Mutating an antibody Fv against a YdhG-like protein

The target is the YdhG-like domain-containing protein from Proteiniclasticum.

Target sequence: MKTCKKCGTAYEKEKGHVCEVEKKEVESYILSQREEIQPLLREIRETILSAVPGAYEKISWKMPTFYKTHDIIHFAAFKNHWGLYPGPVAIEHFKERFEGLTYSKGAVQFPYDRPLDKKLIYDMTRWCHETGNHH

Starting Fv, numbered sequentially along each chain: VH: QVQLVQSGAEVKKPGSSVKVSCKASGGFSRRYTISWVRQAPGQGLEYLGYIIPTVGAARYNQKFKGRVTITADKSTSTAYMELSSLRSEDTAVYYCARSGIEGYFNTPLAYWGQGTMVTVSS VL: DVVMTQSPLSLPVTLGQPASISCRSSQSLYFFRSGHSLYWFQQRPGQSPRRLIYKASNRDSGVPDRFSGSGSGTDFTLKISRVEAEDVGVYYCMQNLESPYTFGQGTKLEIK

Predicted complex (target, then binder):
């Protein structure tokens, strides 16, 4: 038995725990963004969660962060784009699918006027989870 | 079909509060926001804030911090705006408005309710 | 707060003639490549506001094609190519780039 340090809920370690405080932190992050892009950010969040059933969410590095035992992936909103942060191994593995996108060692940028590629988000998230390659 | 139906006109005394309702005939969706805008007689439009009804999270114009509360009841598809510590300058028509959607993006104030006149007089 | 300045505030127009309403913002409303966070509303006498234009230049469904929006950065224009009697009312621009959303003062269009 463990007690969540954020919400105080008791839980079995092997079952894990969905922390409502951490979930509210991610909701608060999305609400702090411009109203126009909030549905987009919720769709990104839901796509990530669907790729890893039972993943938890928190704010880490000032970003929505999805994890189980370890961090899997992050996203963040910026003025003219949003970014996905799967880590450098994932960037190298998926870079062929980044046609016209700006990317760096551990991140890929998606301009807001580019159609949302939910399959790419799903595949990257699932790959990060299954391989453990985030760091 | 989007229809926003607001509660009827109210006459209030200074220092009291008012709660205006806004029922969305099409129900609520995670994608939609409900905003509140007011218009004093002969004046322009002033934004009060919005709520995402399915989440229950609201954002406010800081001018009204501490006086305005925006809520929603998913079971009745109704949003509410409550304004407290009323003054004569709060006399206005209060409108609710729902966002529109373009792809995965909100567009503000797409559909408007009929308005609710709130008169504050002693 | 982002200040929205409309001109003219009063616009008498002869039926069938064009009308042009200017809206200037205190800062750029650019959000992404094809979009500006600027919106136009019409309020006919005794009625609720109605959105005409979203993202500076896109007409809402059911808005006649004699209405058009244009502009970029800080300067925006609503045009009516041929004014009709039903166009009488007050026109507002609004920005939603920054909280709080702010409206221009309004432009009252009248038939002379």

All structures and binding outcomes here are computed predictions, not laboratory measurements.

1. Problem: What does VL F31L, in CDR-L1, do to binding? Solution: Predicted binding is weaker, so the parent sequence stays. VL Phe31 lies against target Arg34, Glu36, Ile37 and Tyr112. The ring may help seat the loop in this background, but the leucine variant cannot be placed reliably, leaving its contacts unknown.

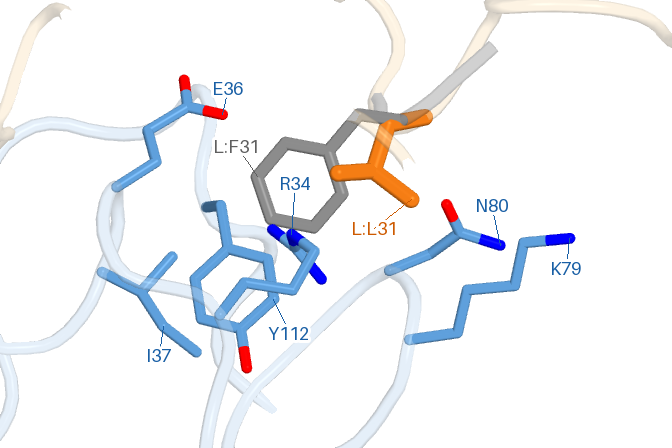
VL F31L, with the old side chain gray, the new one orange, and target residues including Arg34, Glu36 and Ile37 blue. Throughout, dashed lines are the polar contacts of just the one model drawn; only those that persist from model to model count as bonds in the text.

2. Problem: How does VH R31Y, in CDR-H1, fare? Solution: Predicted affinity increases, and the mutation is kept. The arginine only grazes target Pro39 and Glu43, whereas tyrosine rests against target Pro39 and Arg42. A broad ring on this helix apparently outweighs losing VH Asn106's packing on target Glu36 and VL Arg33's salt bridge to target Asp113.

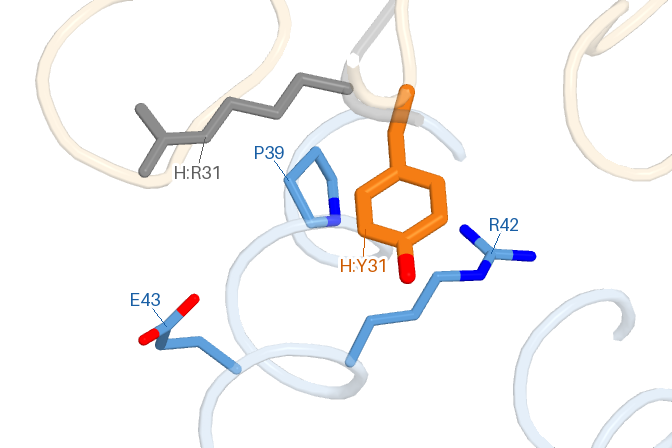
VH R31Y beside target Pro39, Arg42 and Glu43.

3. Problem: What follows from VH V55R, in CDR-H2? Solution: Predicted binding is about the same, and valine stays. Arginine turns packing against target Glu27 into a salt bridge, but also lies against the positive target Arg42. Attraction and repulsion may cancel.

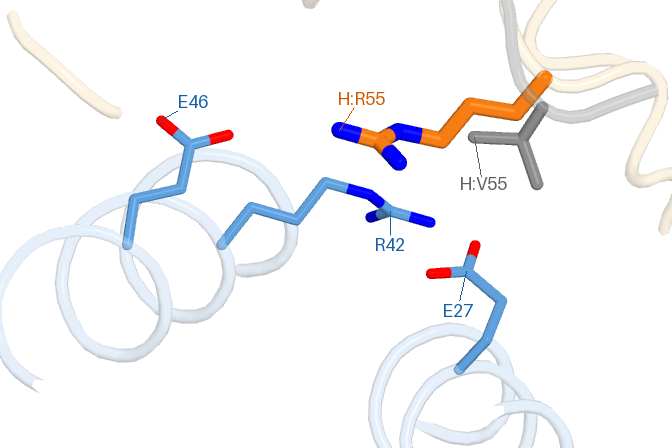
VH V55R with target Glu27, Arg42 and Glu46.

4. Problem: Does VL S37T, in CDR-L1, matter? Solution: It is predicted to impair binding and is dropped. Neither side chain makes much contact here. Nearby, VL Phe31 loses its packing on target Ile37, as does VL Leu97 on target Arg34. The added methyl may unsettle its neighbours, although VL Arg33 regains its salt bridge and the VL Asn96 backbone gains a hydrogen bond to target Arg34.

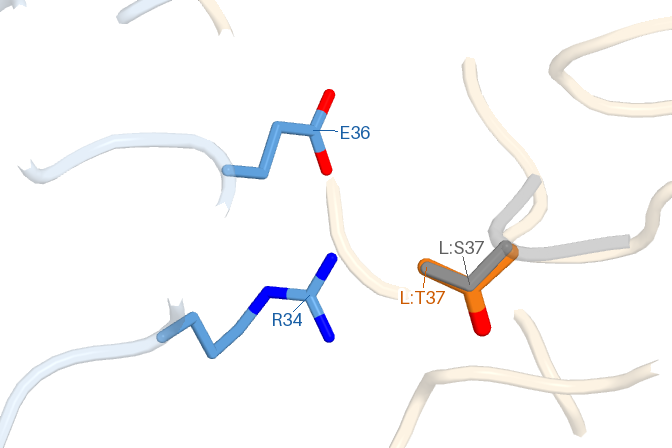
VL S37T near target Arg34 and Glu36.

5. Problem: What happens when VL F31I accompanies VL K55I, in CDR-L2? Solution: There is a large predicted loss, and both are discarded. The pair removes the ring covering target Arg34, Glu36 and Ile37 and the lysine that pairs with that glutamate. Either could matter, but the variant has no dependable modelled placement and the effects cannot be separated.

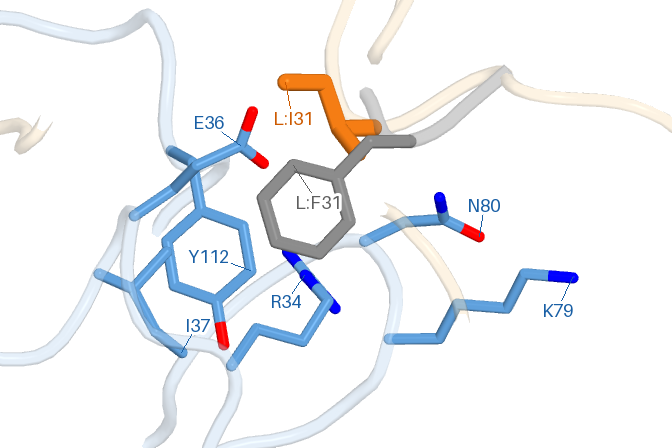
VL F31I facing target Arg34, Glu36, Ile37 and Tyr112.

6. Problem: How does VH V55K compare with the parent sequence? Solution: Predicted affinity is essentially unchanged, so valine remains. Lysine keeps the packing on target Glu27 and adds a salt bridge, but approaches target Arg45. As with arginine, a nearby positive charge may offset the new pairing.

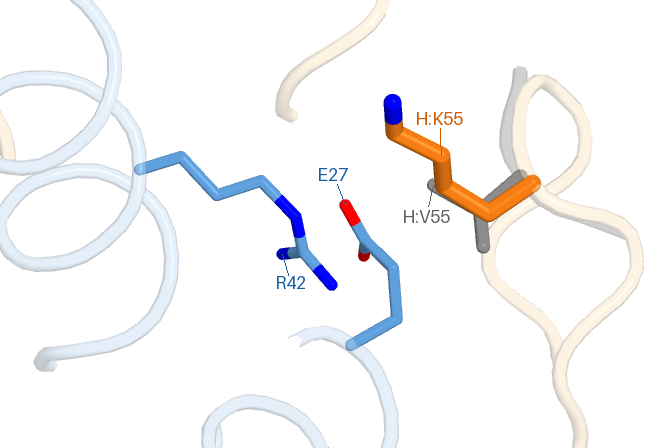
VH V55K with target Glu27 and Arg42.

7. Problem: What do VL Y30K and VL F31Y do together? Solution: They are predicted to strengthen binding, and both carry forward. VL Tyr31 preserves the ring's packing and adds a hydrogen bond to target Arg34, while VL Lys30, like its predecessor, only brushes target Lys79. VL Lys55 loses its salt bridge to target Glu36. The new hydrogen bond may help, but neither mutation can be credited alone.

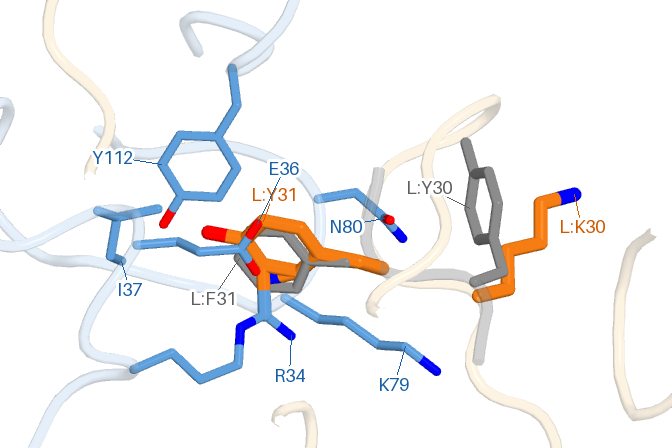
VL Y30K and F31Y near target Arg34, Glu36, Ile37 and Lys79.

8. Problem: What comes of VH N106L, in CDR-H3, with VL Y31F? Solution: Predicted affinity decreases, and neither is retained. Leucine keeps the packing on target Glu35 and Pro39 and the backbone bond to target Glu36, but cannot reproduce asparagine's hydrogen bond to the Glu35 backbone. Hydrogen bonds from VL Tyr31 to target Arg34 and VH Tyr50 to target Gln38 also disappear. Together these polar losses plausibly explain the result.

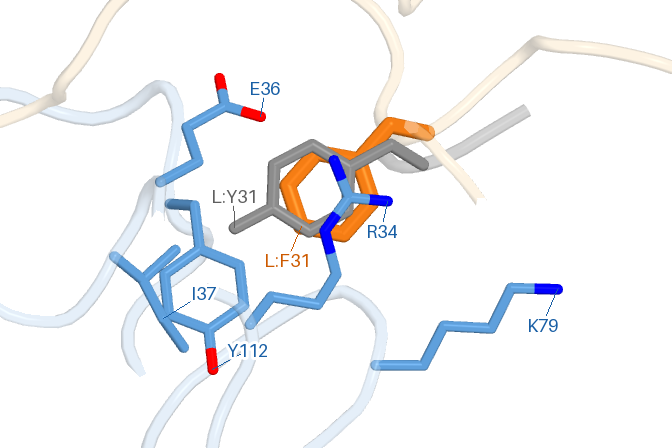
VL Y31F against target Arg34, Glu36 and Ile37.

9. Problem: What is the effect of VL Y31L? Solution: Predicted binding holds roughly level, and tyrosine stays. Leucine gives up the hydrogen bond and packs only against target Arg34, but VL Phe32 takes over target Glu36 and Ile37. That compensation may explain why leucine is tolerated here, unlike in step 1.

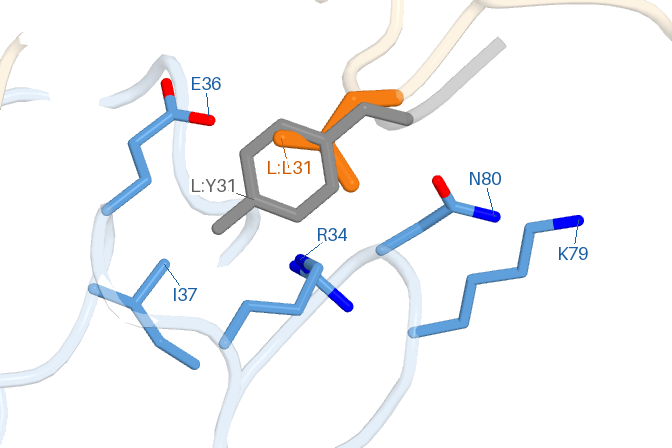
VL Y31L beside target Arg34, Glu36 and Ile37.

10. Problem: How does VH I52A, in CDR-H2, fare with VL Y31F? Solution: The pair gives a predicted gain and joins the parent sequence. VH position 52 makes little contact before or after, and VL Phe31 keeps the ring's packing without its hydrogen bond. VH Tyr31 trades packing on target Arg42 for a hydrogen bond to target Glu43, and VL Phe32 reaches target Ile37. Alanine may let the loops settle differently, though its contribution is not isolated.

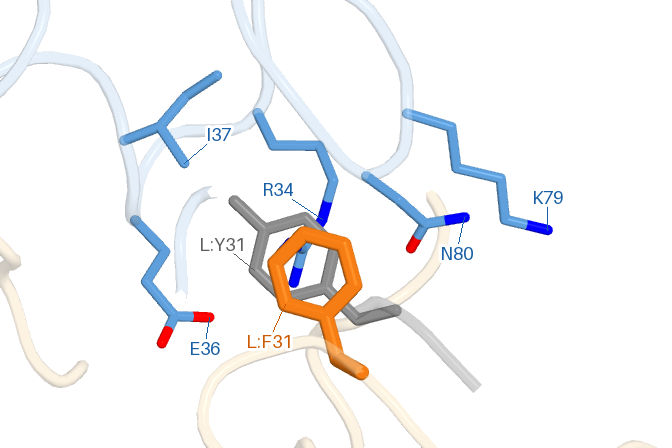
VL Y31F with target Arg34, Glu36, Ile37, Lys79 and Asn80.

11. Problem: Does VL R33K, in CDR-L1, alter binding? Solution: There is no clear predicted change, and arginine remains. Both side chains merely skim target Asp113, suggesting a peripheral position. Small shifts elsewhere, including VL Phe32 exchanging target Ile37 for Asp113, appear to balance.

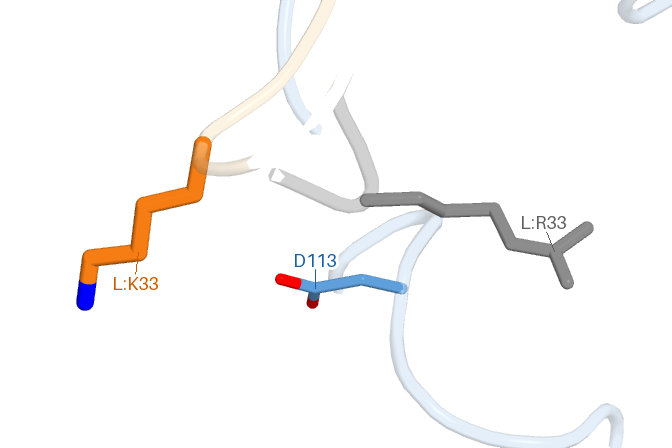
VL R33K near target Asp113, with the old binder overlaid on the new pose.

12. Problem: What results from the reversions VH Y31R and VH A52I? Solution: They are predicted to weaken binding and are set aside. Arginine forms a salt bridge with target Glu43 but loses the ring's packing on target Pro39, while isoleucine contacts target Leu31 and Arg42. Step 2 suggests that losing the ring contributes, despite these added contacts.

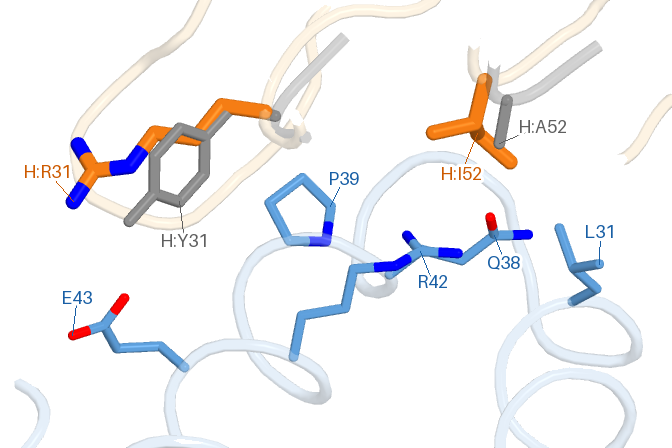
VH Y31R and A52I with target Leu31, Pro39, Arg42 and Glu43.

13. Problem: What about VH R30S with VL L97Y, in CDR-L3? Solution: Predicted affinity is similar, so the parent sequence stands. Serine forfeits a CDR-H1 salt bridge to target Glu43. Tyrosine, replacing a leucine with little contact, hydrogen-bonds to target Lys79 and, through its backbone, to target Arg34. The effects may cancel, or both may be small.

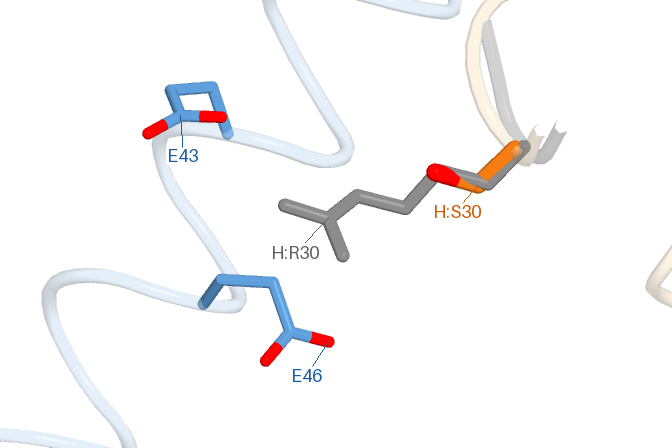
VH R30S near target Glu43 and Glu46.

14. Problem: How does VL Y101R, in CDR-L3, perform? Solution: Predicted binding is weaker, and tyrosine is retained. Tyrosine both packs against target Glu35 and hydrogen-bonds to it, whereas arginine offers only a salt bridge. VL Ser37 and Tyr39 gain hydrogen bonds to target Glu36, but contacts with target Arg34 and Ile37 are lost. A fitted ring seems to suit this glutamate better than a flexible opposite charge.

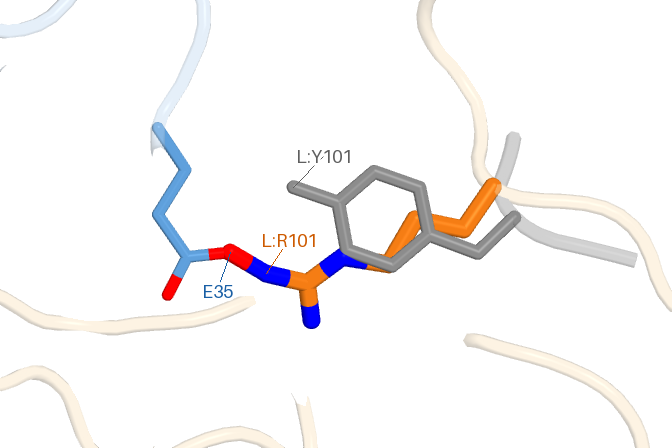
VL Y101R facing target Glu35.

15. Problem: What does VL L97N change? Solution: Predicted affinity hardly moves, and leucine stays. Both residues sit at the fringe of target Arg34, so swapping a nonpolar side chain for a polar one probably has little to act on.

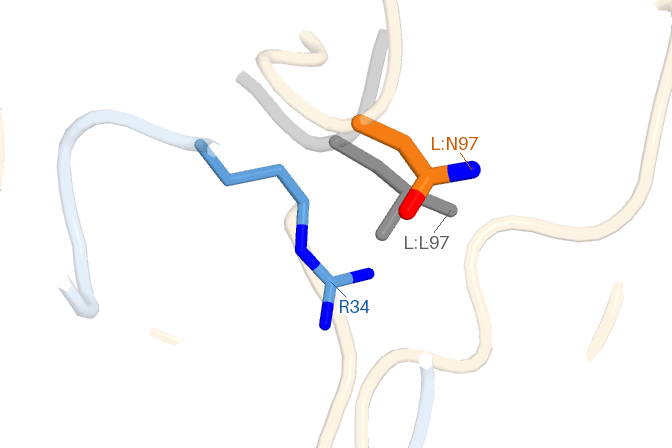
VL L97N beside target Arg34.

16. Problem: What happens with VH Y31K and VH Y104S, the latter in CDR-H3? Solution: Predicted affinity decreases sharply, and both are rejected. Lysine loses the hydrogen bond to target Glu43 and scarcely reaches target Pro39. Serine keeps the backbone bond and packing with target Leu40 and hydrogen-bonds to target Glu43, but no longer packs against that residue or target Leu116. Lost aromatic surface is a likely cause, with each mutation's share unknown.

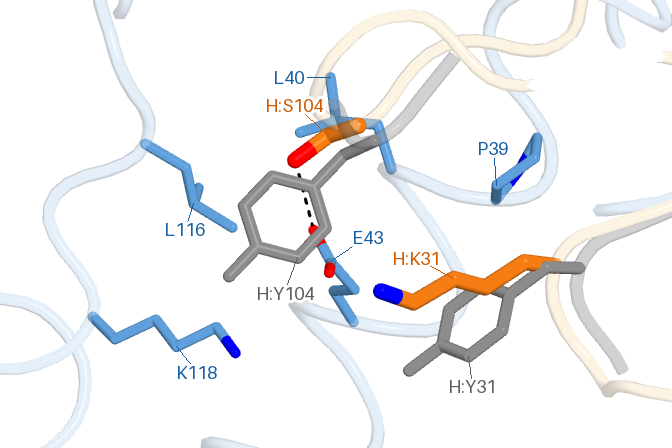
VH Y31K and Y104S with target Pro39, Leu40, Glu43 and Leu116.

The best design comes from step 10 and carries VH R31Y, VH I52A and VL Y30K, with VL position 31 back at phenylalanine. Its predicted binding is far stronger than the starting Fv's, and its interface is modelled with moderate confidence.

Final sequence: VH: QVQLVQSGAEVKKPGSSVKVSCKASGGFSRYYTISWVRQAPGQGLEYLGYIAPTVGAARYNQKFKGRVTITADKSTSTAYMELSSLRSEDTAVYYCARSGIEGYFNTPLAYWGQGTMVTVSS VL: DVVMTQSPLSLPVTLGQPASISCRSSQSLKFFRSGHSLYWFQQRPGQSPRRLIYKASNRDSGVPDRFSGSGSGTDFTLKISRVEAEDVGVYYCMQNLESPYTFGQGTKLEIK

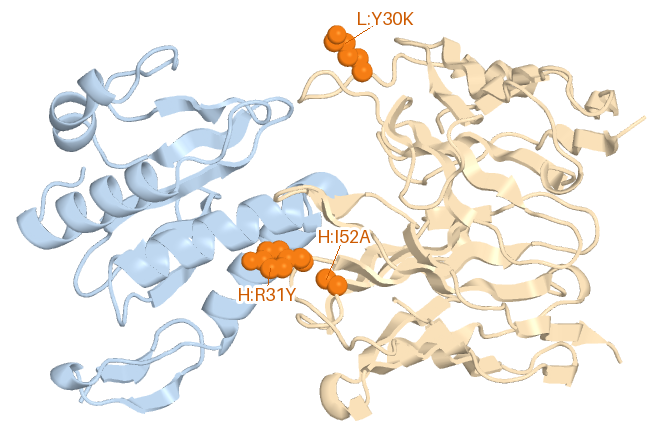
The final complex, with the target pale blue, the binder pale orange and side chains that differ from the start as orange spheres.

The predictions favor aromatic packing and well-placed hydrogen bonds along target Arg34 to Glu43. VH Tyr31 covers target Pro39, VH Tyr104 and Phe105 meet target Leu40, and VL Phe31 and Phe32 cover target Glu36 and Ile37, with tyrosine also fitting VL position 31. Around target Glu35, they favor neutral hydrogen-bonding partners: VL Tyr101, VH Thr33 and probably VH Asn106. Small VH Ala52 and VL Lys30 accompany predicted gains, though neither is tested alone.

The changes to avoid are replacing the rings at VH 31, VH 104 or VL 101, placing threonine at VL 37, and relying on an aliphatic residue at VL 31, where tolerance depends on context. Adding positive charge merely to meet a target glutamate, as at VH 55 or VL 101, brings no predicted gain.